The target is a phosphoesterase, and the protein being redesigned is a 64-residue minibinder. The structures here are models, and every binding effect is a prediction made by scoring those modelled interfaces, not a measurement.

Target sequence: MKIGIVSDTHMMIKNMEKTIPYLKECDLIIHAGDNFTDSRYIHSMTNVGIIAVKGNCDFDAVEEEVVFEVANKTIFLCHGDKYGVKYGTNMLEKKATEVDADIVIFGHTHTPFREIKDGVLYINPGSTSLPRGVSYKSFVIMDIEEDDIKIEEIRI

Starting binder sequence: QRKMTPEEALERLSVQQLPNYKSLEDLKEFAEKLKDLKFRYTSPDGEKVIFSLQDMVKYVEENQ

Backbone model:
């Protein structure tokens, strides 16, 4: 299963256009917020199913977080702003235990992040639009084959 | 502190994710492709409720 992961797109269509050739090849797209409405654009351009959450810059009446299962993995998706992700992953780690997550996907910092902590994979795809702490715009392609998880960071 | 029912959780998730799809037919197509995708809701008392994209399609069909 091939999953596209984007975040912090901030209504910058020119940047999102660069992701479309990769995302259209995915089975599922995940958008970690800022902005939730950018998921409509991405879906319209790819025809790929998308799961999205509200970010801190969003005013839509949508979920701030989602737990779902796909490819025998439990995924916790949030934007990260209410979990203090600018100061570390401690609050995300507590939530991951509460929901038995295998994978945690978040945004908010505009900074790519990938670590395994106590068997849980934490992913921030960075920002397609307004990177912080790195010189590149990015998103992620995740491939799940049985129990194998492969992560590719795509720089744009 | 009212407990949310499985039906209320399904409704909330359906309403919130539907605007990301062009139409009900579009959602049906992805529900066929992503049969193993399941949303999980955990109630305040720790009860876990699971629903699929097919459950969302059925909810939408039954409510317009």
């Amino acid at each position: 299963m091939k999953i596209g992961i984007v975040s912090d797109t901030h209504m910058m269509i020119k940047n999102m256009e660069k992701t479309i050739p990769y995302l259209k090849e995915c089975d599922l797209i995940i958008h970690a917020g800022d902005n939730f409405t950018d998921s409509r654009y991405i879906h319209s351009m790819t025809n790929v199913g998308i799961i999205a959450v509200k970010g801190n810059c969003d005013f839509d009446a949508v979920e701030e977080e989602v737990v779902f299962e796909v490819a025998n993995k439990t995924i916790f998706l949030c934007h990260g702003d209410k979990y203090g992700v600018k100061y570390g992953t401690n609050m995300l780690e507590k939530k991951a235990t509460e929901v038995d997550a295998d994978i945690v996907i978040f945004g908010h910092t505009h900074t790519p992040f990938r670590e395994i902590k106590d068997g849980v994979l934490y992913i921030n795809p960075g920002s397609t639009s307004l990177p912080r702490g790195v010189s590149y715009k990015s998103f992620v392609i995740m491939d799940i084959e049985e129990d194998d998880i492969k992560i590719e960071e795509i720089r744009i | 502190q009212r407990k949310m029912t499985p039906e209320e959780a399904l409704e909330r998730l359906s309403v919130q994710q539907l605007p990301n799809y062009k139409s009900l037919e579009d959602l049906k197509e992805f529900a066929e492709k992503l049969k193993d995708l399941k949303f999980r809701y955990t109630s305040p008392d720790g009860e876990k409720v699971i629903f699929s994209l097919q459950d969302m399609v059925k909810y939408v069909e039954e409510n317009q």

In the starting model, the binder's first helix runs past the target's Glu63, where Arg12 forms a salt bridge, and reaches Ala52, Phe36 and Ser39 through Gln17 and Asn20. The loop after it places the binder's Tyr21 against the target's His43 and Gly49. The second helix brings Phe30 to Gly49 and Asp26 to His43. A second loop sets Leu34 on the target's Met1 and Leu28, and Leu37 on Leu28, Ile51 and Phe68. The binder's first strand then pairs with the target strand holding Val67 and Glu69, with Phe39 on Ile51, Val66 and Phe68. Arg40 forms a salt bridge with Glu69, and Lys48, on the second strand, forms one with Asp100.

The first candidate carries K38E, on the binder's first strand. Its predicted binding is weaker than the start's, so the starting design stays the best so far. Lys38 pairs through its backbone with the target's Glu69, and Glu38 keeps that pairing. The new side chain, however, puts a negative charge close to Glu69, and Arg40 loses its salt bridge with the same residue. Repulsion between like charges is the likely reason.

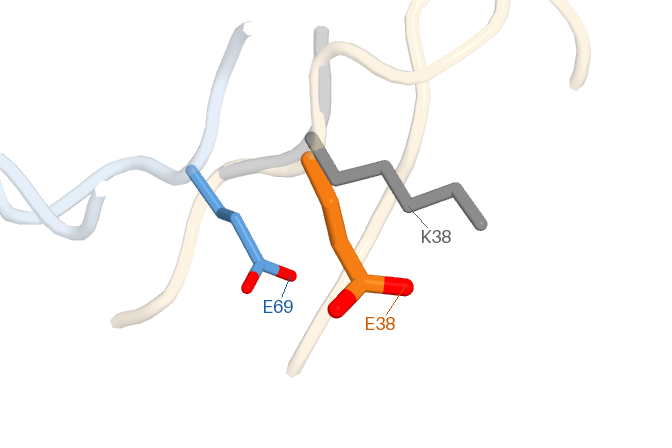
Close-up of K38E, with the old side chain in gray, the new one in orange and the target's Glu69 in blue. Here and below, any dashes link polar atoms that lie close in one sampled model; a bond that most other predictions lack is treated as absent in the text.

Next comes D36E, in the loop before that strand, again made on the starting design. Predicted affinity is essentially unchanged, and the start is kept. Asp36 hydrogen-bonds to the backbone of the target's Ala71. Glu36 does the same and also rests against Val70. The two side chains share a charge and differ by little in length, which probably explains the near-identical result.

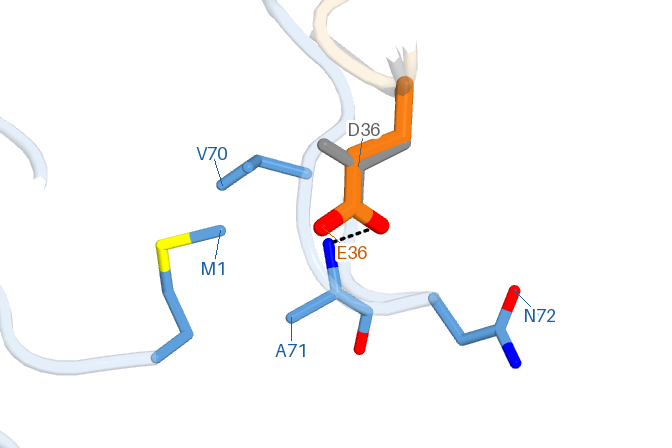
Close-up of D36E beside the target's Met1, Val70, Ala71 and Asn72.

Two mutations arrive together in the next candidate, L34Y and R40W, and it is predicted to bind more weakly than the starting design, which remains the best. Tyr34 trades contact with the target's Met1 for hydrogen bonds to the backbone of Asp27 and Gly49. Trp40 keeps the strand pairing with Val67 and covers Val67, Glu69, Thr74 and Val99, but Arg40's salt bridge with Glu69 is gone. The whole binder also shifts, and Gln17 and Asn20 lose their hydrogen bonds to Ala52 and Ser39. Tryptophan has no charge to offer Glu69, a plausible part of the loss, though the two mutations cannot be separated.

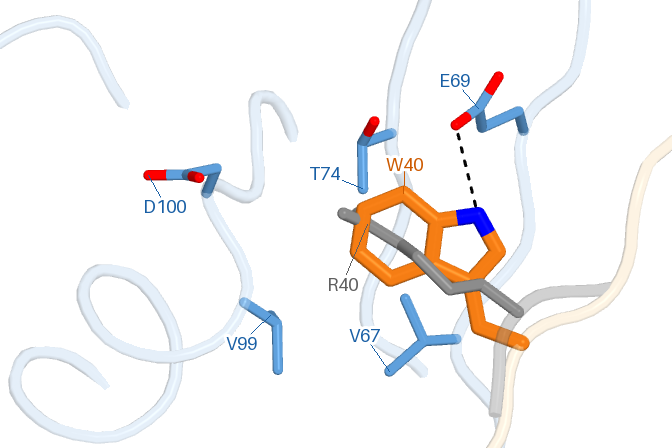
Close-up of R40W among the target's Val67, Glu69, Thr74, Val99 and Asp100.

L37R and R40Y, also tried on the starting design, make predicted binding much weaker, and the start stays in place. The model finds no reliable placement for this candidate, so no new contacts can be read. What is at stake is clear from the old ones: Leu37 sits on the target's Leu28, Ile51 and Phe68, and Arg40 answers Glu69. The pair probably puts a charge where the surface is greasy and removes one where the surface is acidic.

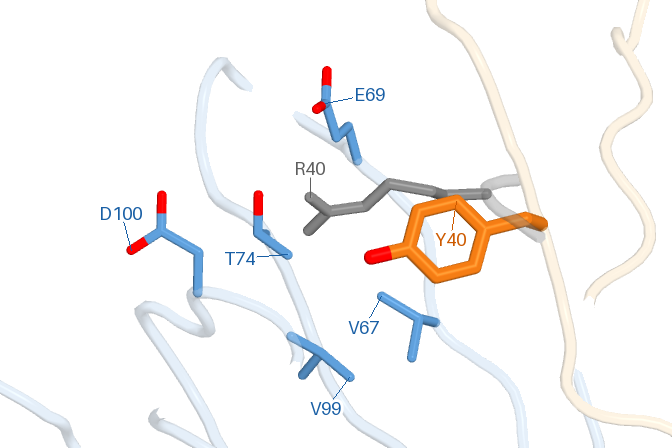
Close-up of R40Y with the target's Val67, Glu69, Thr74, Val99 and Asp100.

The next candidate combines R12M, N20Q, L37S and F39L. A large drop in predicted affinity follows, and the starting design is retained. Once more the binder has no dependable position in the model. The four original residues meet Glu63, then Phe36, Ser39 and Ile50, then the hydrophobic patch around Ile51 and Phe68. Serine is small and polar, a poor substitute for leucine on that patch, but the blame cannot be divided among four mutations.

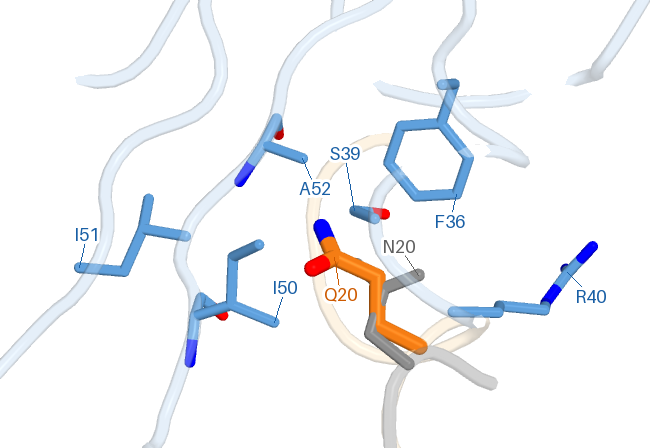
Close-up of N20Q, laid onto the earlier design's pose, near the target's Phe36, Ser39, Arg40, Ile50, Ile51 and Ala52.

D36L returns to the loop position, alone, on the starting design. This candidate is predicted to bind more weakly, and the start is still the best so far. Leu36 now pairs with the target's Ala71 backbone to backbone and packs against it, while Asp36's side-chain hydrogen bond to that backbone is lost. Gln17, on the first helix, also loses its bond to Ala52. Leucine cannot hydrogen-bond through its side chain, which may be why it does less well here than aspartate or glutamate.

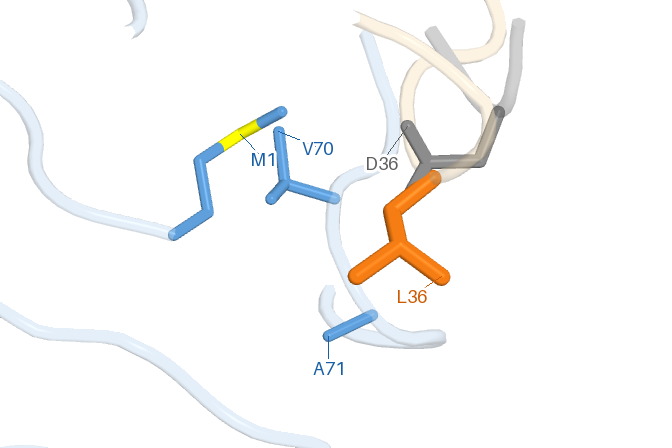
Close-up of D36L against the target's Met1, Val70 and Ala71.

With L34P and D36E together, predicted binding is again weaker than the starting design's, which is kept. Pro34 still covers the target's Met1 and Leu28 and adds Val70, while Glu36 only grazes Glu69 and Val70 and no longer bonds to Ala71. On the first helix, Asn20 swaps its hydrogen bond to Ser39 for one to the backbone of Arg40. Since D36E alone is neutral, suspicion falls on the proline, although its own contacts do not show why.

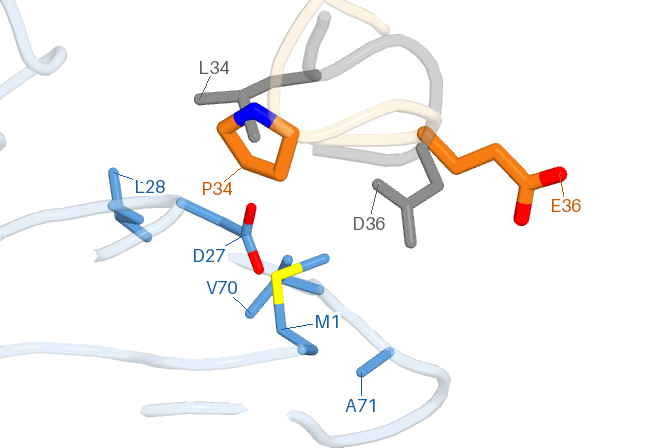
Close-up of L34P and D36E around the target's Met1, Asp27, Leu28, Val70 and Ala71.

R12I, on the first helix, is paired with I50L, on the binder's second strand. Predicted affinity stays about level, and the starting design is carried on. Ile12 makes no lasting contact, so Arg12's salt bridge with the target's Glu63 disappears. Binder residue 50 touches Glu69 only lightly, before and after. The salt bridge at position 12 therefore seems to add little in this setting, unless I50L quietly compensates.

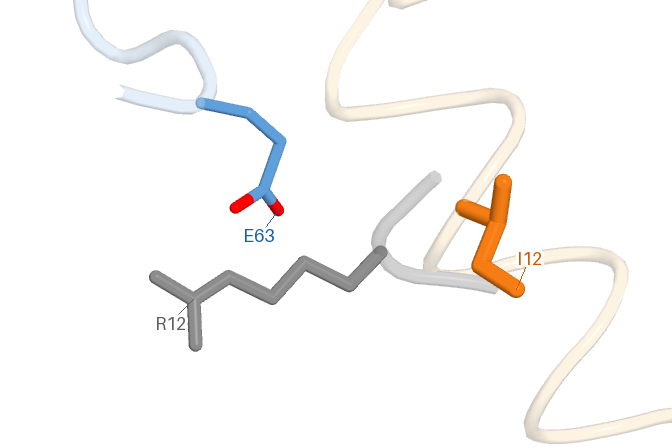
Close-up of R12I near the target's Glu63.

Another four-part candidate has R12E, Y21R, K38I and R40I, and its predicted binding is far weaker than that of the starting design, which stays. The binder cannot be placed with confidence. The changes strip positive charge from positions 12, 38 and 40, which face the target's Glu63 and Glu69, and remove the tyrosine that sits on His43 and Gly49. Lost charge pairing is a reasonable explanation, but the share of each mutation is unknown.

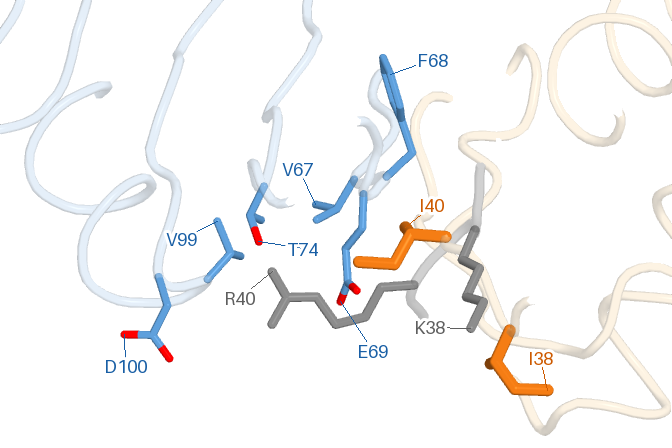
Close-up of R40I and K38I, laid onto the earlier design's pose, with the target's Val67, Phe68, Glu69, Thr74, Val99 and Asp100.

F30H, on the second helix, joins K38R on the first strand. This candidate is predicted to bind more tightly than the start and becomes the best design so far. Phe30 meets only the target's Gly49. His30 lies against His43, Asn47, Val48 and Gly49, and hydrogen-bonds to Asn47 and to the backbone of Gly49. Arg38 keeps both the positive charge and the backbone pairing with Glu69. Histidine, being aromatic and polar, probably suits this mixed corner better than phenylalanine, though K38R may contribute too.

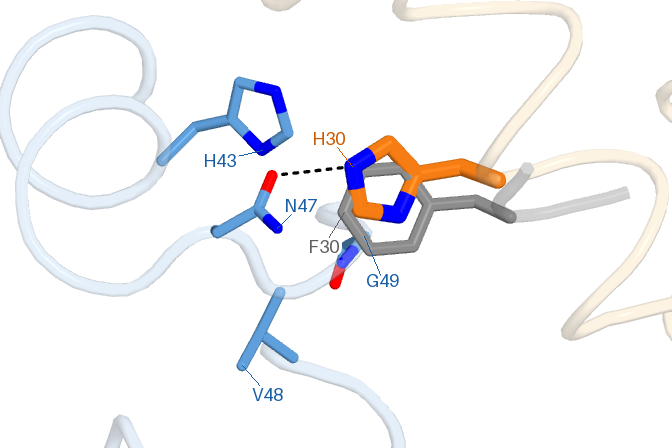
Close-up of F30H with the target's His43, Asn47, Val48 and Gly49.

On that new background, N20V and F39P are tried together. Predicted affinity falls sharply, and the design with His30 and Arg38 is kept. Val20 actually touches more of the target than Asn20 did, reaching Phe36, His43 and Ile50. Phe39, in contrast, had covered Ile51 and Val66, and Pro39 makes only glancing contact with Val67 and Phe68. The loss of the large aromatic side chain at 39 is the likelier cause.

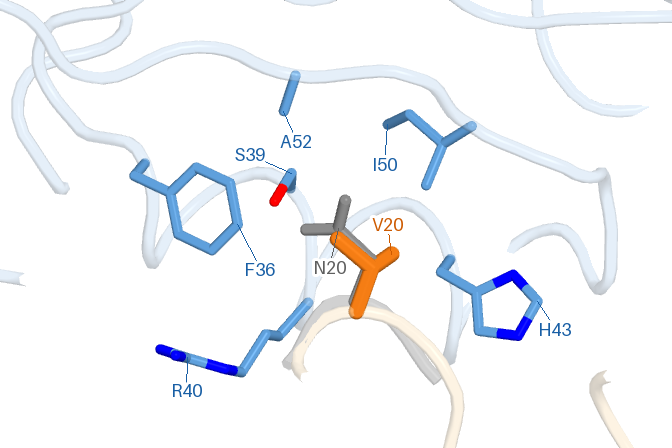
Close-up of N20V among the target's Phe36, Ser39, Arg40, His43, Ile50 and Ala52.

A broader set follows: Q16W, Y21I, E29K and L34F. The predicted binding is much weaker, so the best design so far does not change. Trp16 packs against the target's Ile51 and Phe34 against Met1 and Asp27, but the binder moves as a whole. Ile21 and Lys29 have no stable contact, and Asn20 comes away from Ile50. Isoleucine has neither the ring nor the hydroxyl of Tyr21, which had touched His43 and bonded to the backbone of Ile50. That may matter, but four mutations are tangled here.

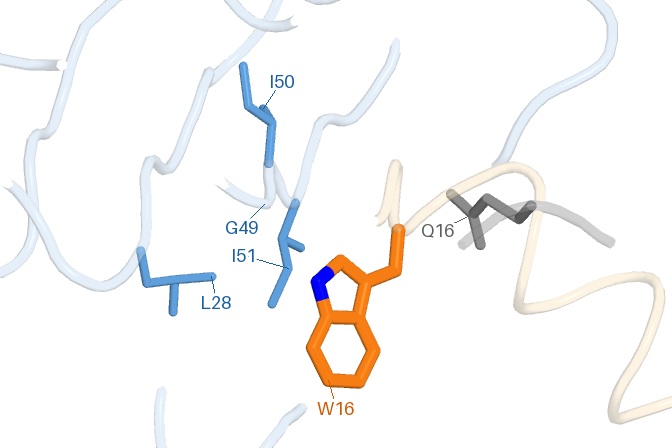
Close-up of Q16W, with the old binder laid onto the new pose, near the target's Leu28, Gly49, Ile50 and Ile51.

L34V and R38M come next, and the candidate is predicted to bind more weakly than the design with His30 and Arg38, which holds its place. Val34 has only light contacts, as Leu34 did, and Met38 keeps the backbone pairing with Glu69. Farther away, Tyr21 loses its contacts with His43 and Ile50, and His30 its bond to Asn47. Methionine's lack of charge beside Glu69 could contribute, but it does not explain these distant losses.

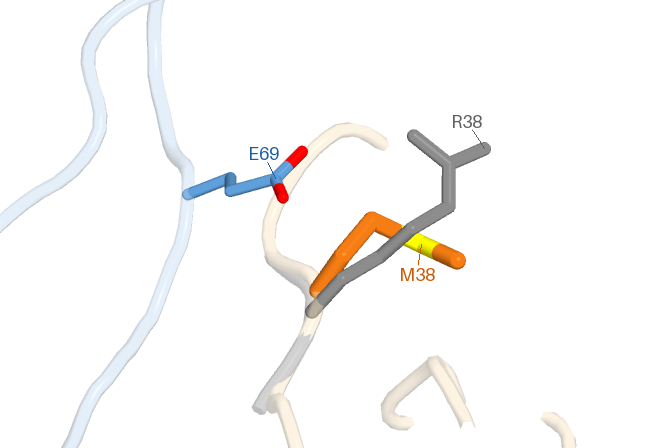
Close-up of R38M beside the target's Glu69.

P19A, at the end of the first helix, is tested by itself. Here predicted affinity increases greatly, and this candidate becomes the best design so far. Pro19 merely brushes the target's Phe36 and Arg40, whereas Ala19 packs against Phe36. Next to it, Gln16 gains a hydrogen bond to the backbone of Ala52 as Gln17 gives one up. Alanine is smaller and lacks proline's rigid ring, so the helix may settle better against the target, yet these contacts look modest for so large an effect.

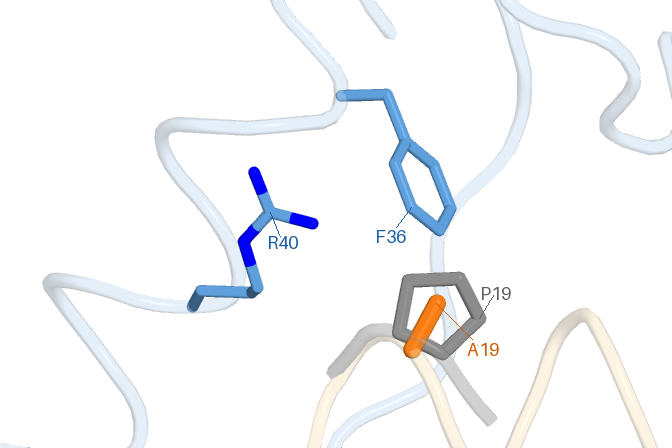
Close-up of P19A near the target's Phe36 and Arg40.

Built on the Ala19 design, the next candidate has K33D, L37D, R38W and K48R. It is predicted to bind far more weakly, and the Ala19 design is retained. The model gives no trustworthy arrangement. Lys33 and Lys48 contribute little beforehand, so the more exposed losses are at Leu37, which covers the target's Ile51 and Phe68, and at Arg38, beside Glu69. A charged aspartate on that hydrophobic patch is a likely problem, though not a proven one.

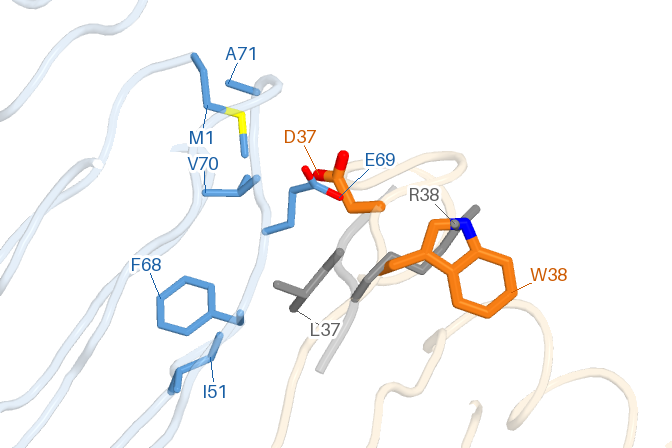
Close-up of L37D and R38W with the target's Met1, Ile51, Phe68, Glu69, Val70 and Ala71.

R12L, Y21R, F39E and R40V are then combined on the same design. Predicted binding becomes much weaker, and nothing is carried forward. No firm position emerges for the binder. Glu39 would set a negative charge where Phe39 covers the target's Ile51 and Phe68, and Val40 cannot replace Arg40's salt bridge with Glu69. Both changes run against the local chemistry, but their effects cannot be told apart from those at 12 and 21.

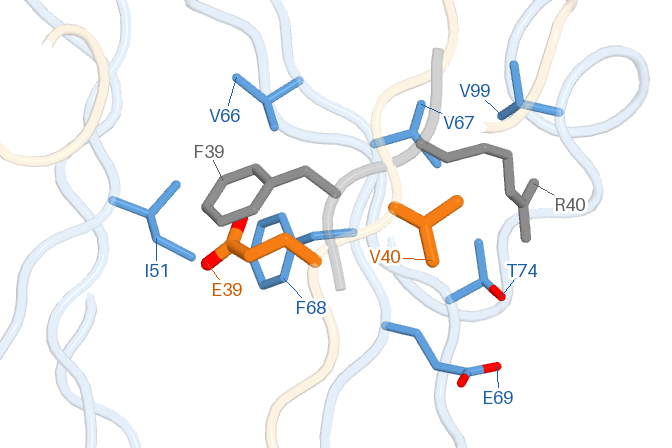
Close-up of R40V and F39E among the target's Ile51, Val66, Val67, Phe68, Glu69, Thr74 and Val99.

A9R, N20L, E29K and D36E make up another joint candidate. It is predicted to bind more tightly than the Ala19 design and replaces it as the best so far. Ala9 had no lasting contact, while Arg9 forms a salt bridge with the target's Glu63 and hydrogen-bonds to the backbone of Glu65. Leu20 gives up Asn20's hydrogen bond to Ser39 but packs on Phe36, Ser39, Ile50 and Ala52. Lys29 and Glu36 touch only lightly. The added charge pair and hydrophobic contact probably help, in unknown proportion.

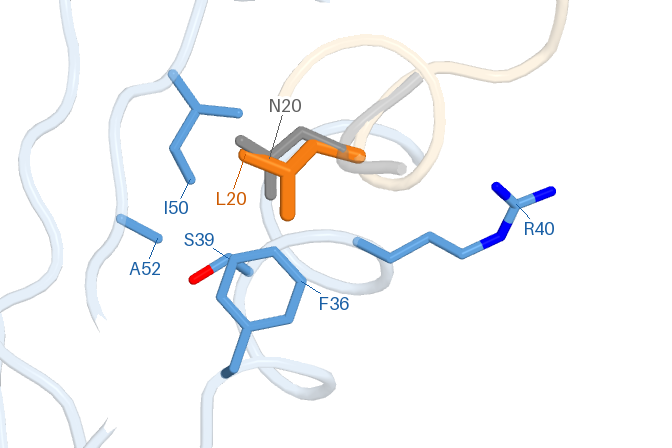
Close-up of N20L against the target's Phe36, Ser39, Arg40, Ile50 and Ala52.

On this design, Q1K is combined with R40Y. Predicted affinity drops steeply, and the Arg9 and Leu20 design stays the best. The model again fails to place the binder reliably. Gln1 has no lasting contact to lose, so R40Y is the probable culprit: Arg40 holds a salt bridge with the target's Glu69 and packs on Val67 and Thr74, and tyrosine brings no positive charge.

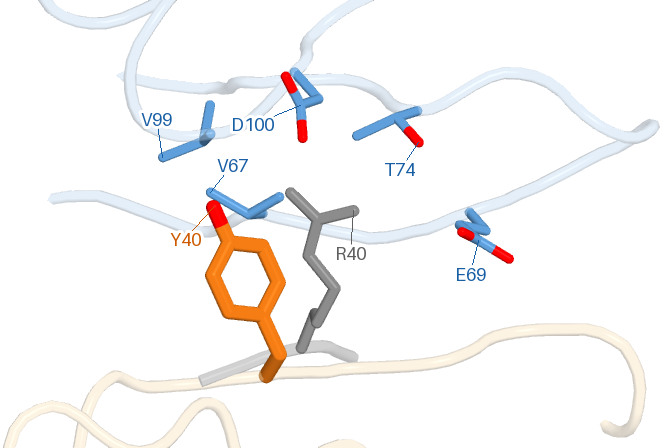
Close-up of R40Y with the target's Val67, Glu69, Thr74, Val99 and Asp100.

K22W and F39H are tried on the same design, and the candidate is predicted to bind much more weakly, leaving the best design as it was. Its placement is too uncertain to interpret. Lys22 packs only on the target's Ser44, while Phe39 covers Ile51 and Phe68. Histidine is more polar than phenylalanine and probably fits that greasy surface less well, though the bulky Trp22 may also interfere.

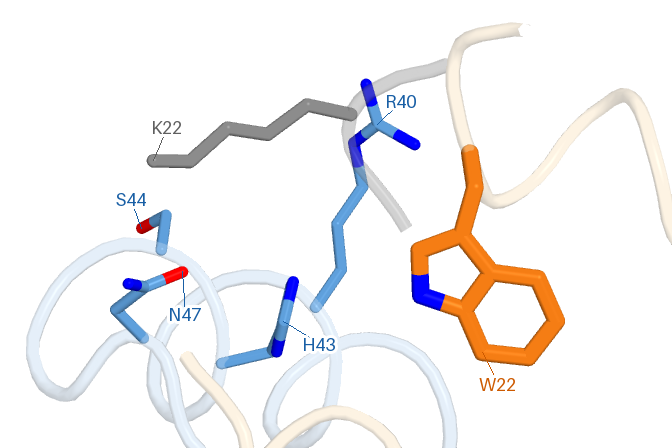
Close-up of K22W, laid onto the earlier design's pose, near the target's Arg40, His43, Ser44 and Asn47.

The overall best is therefore the design that joins F30H and K38R, then P19A, then A9R, N20L, E29K and D36E. It is predicted to bind far more tightly than the starting design.

Final binder sequence: QRKMTPEERLERLSVQQLALYKSLEDLKKHAEKLKELRFRYTSPDGEKVIFSLQDMVKYVEENQ

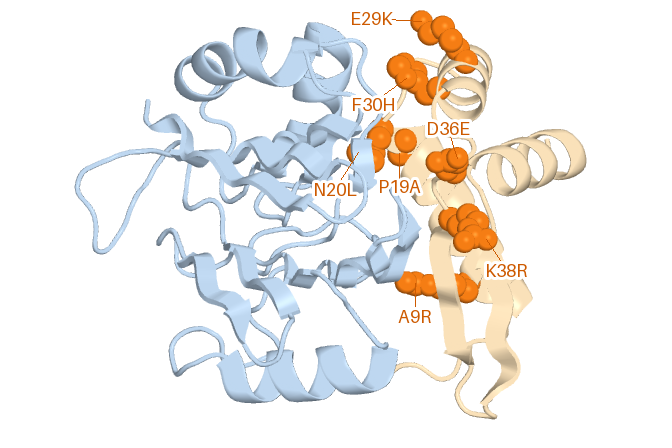
The whole final complex, with the target in pale blue, the binder in pale orange and the side chains that differ from the start as orange spheres.

What does this target want from a binder? Along the first strand, the predictions favor positive charge facing the target's Glu69: arginine at 40, and lysine or arginine at 38. Glutamate at 38 is unfavorable on its own, and every uncharged replacement at either position belongs to a weaker candidate. Between them, Phe39 and the neighboring Leu37 cover Ile51 and Phe68. All replacements there come in much weaker combinations, so keeping both large and hydrophobic is the favored choice, though neither position is tested alone.

On the first helix, alanine at 19 has the clearest support, because P19A is tested alone. Leucine at 20 suits the surface of Phe36, Ile50 and Ala52, and arginine at 9 suits Glu63, but both gains come from one joint candidate. Arg12 also pairs with Glu63, yet losing it can be neutral. Tyr21 is best left alone, since each replacement sits in a much weaker group. At 30, histidine, both aromatic and polar, appears to suit His43, Asn47 and Gly49. In the loop, aspartate and glutamate are interchangeable at 36 and leucine is worse, while no substitute for Leu34 appears in a stronger candidate.

The things to avoid, by these predictions, are negative charge beside Glu69, charged or small polar side chains on the Ile51 and Phe68 patch, and the loss of arginine at 40.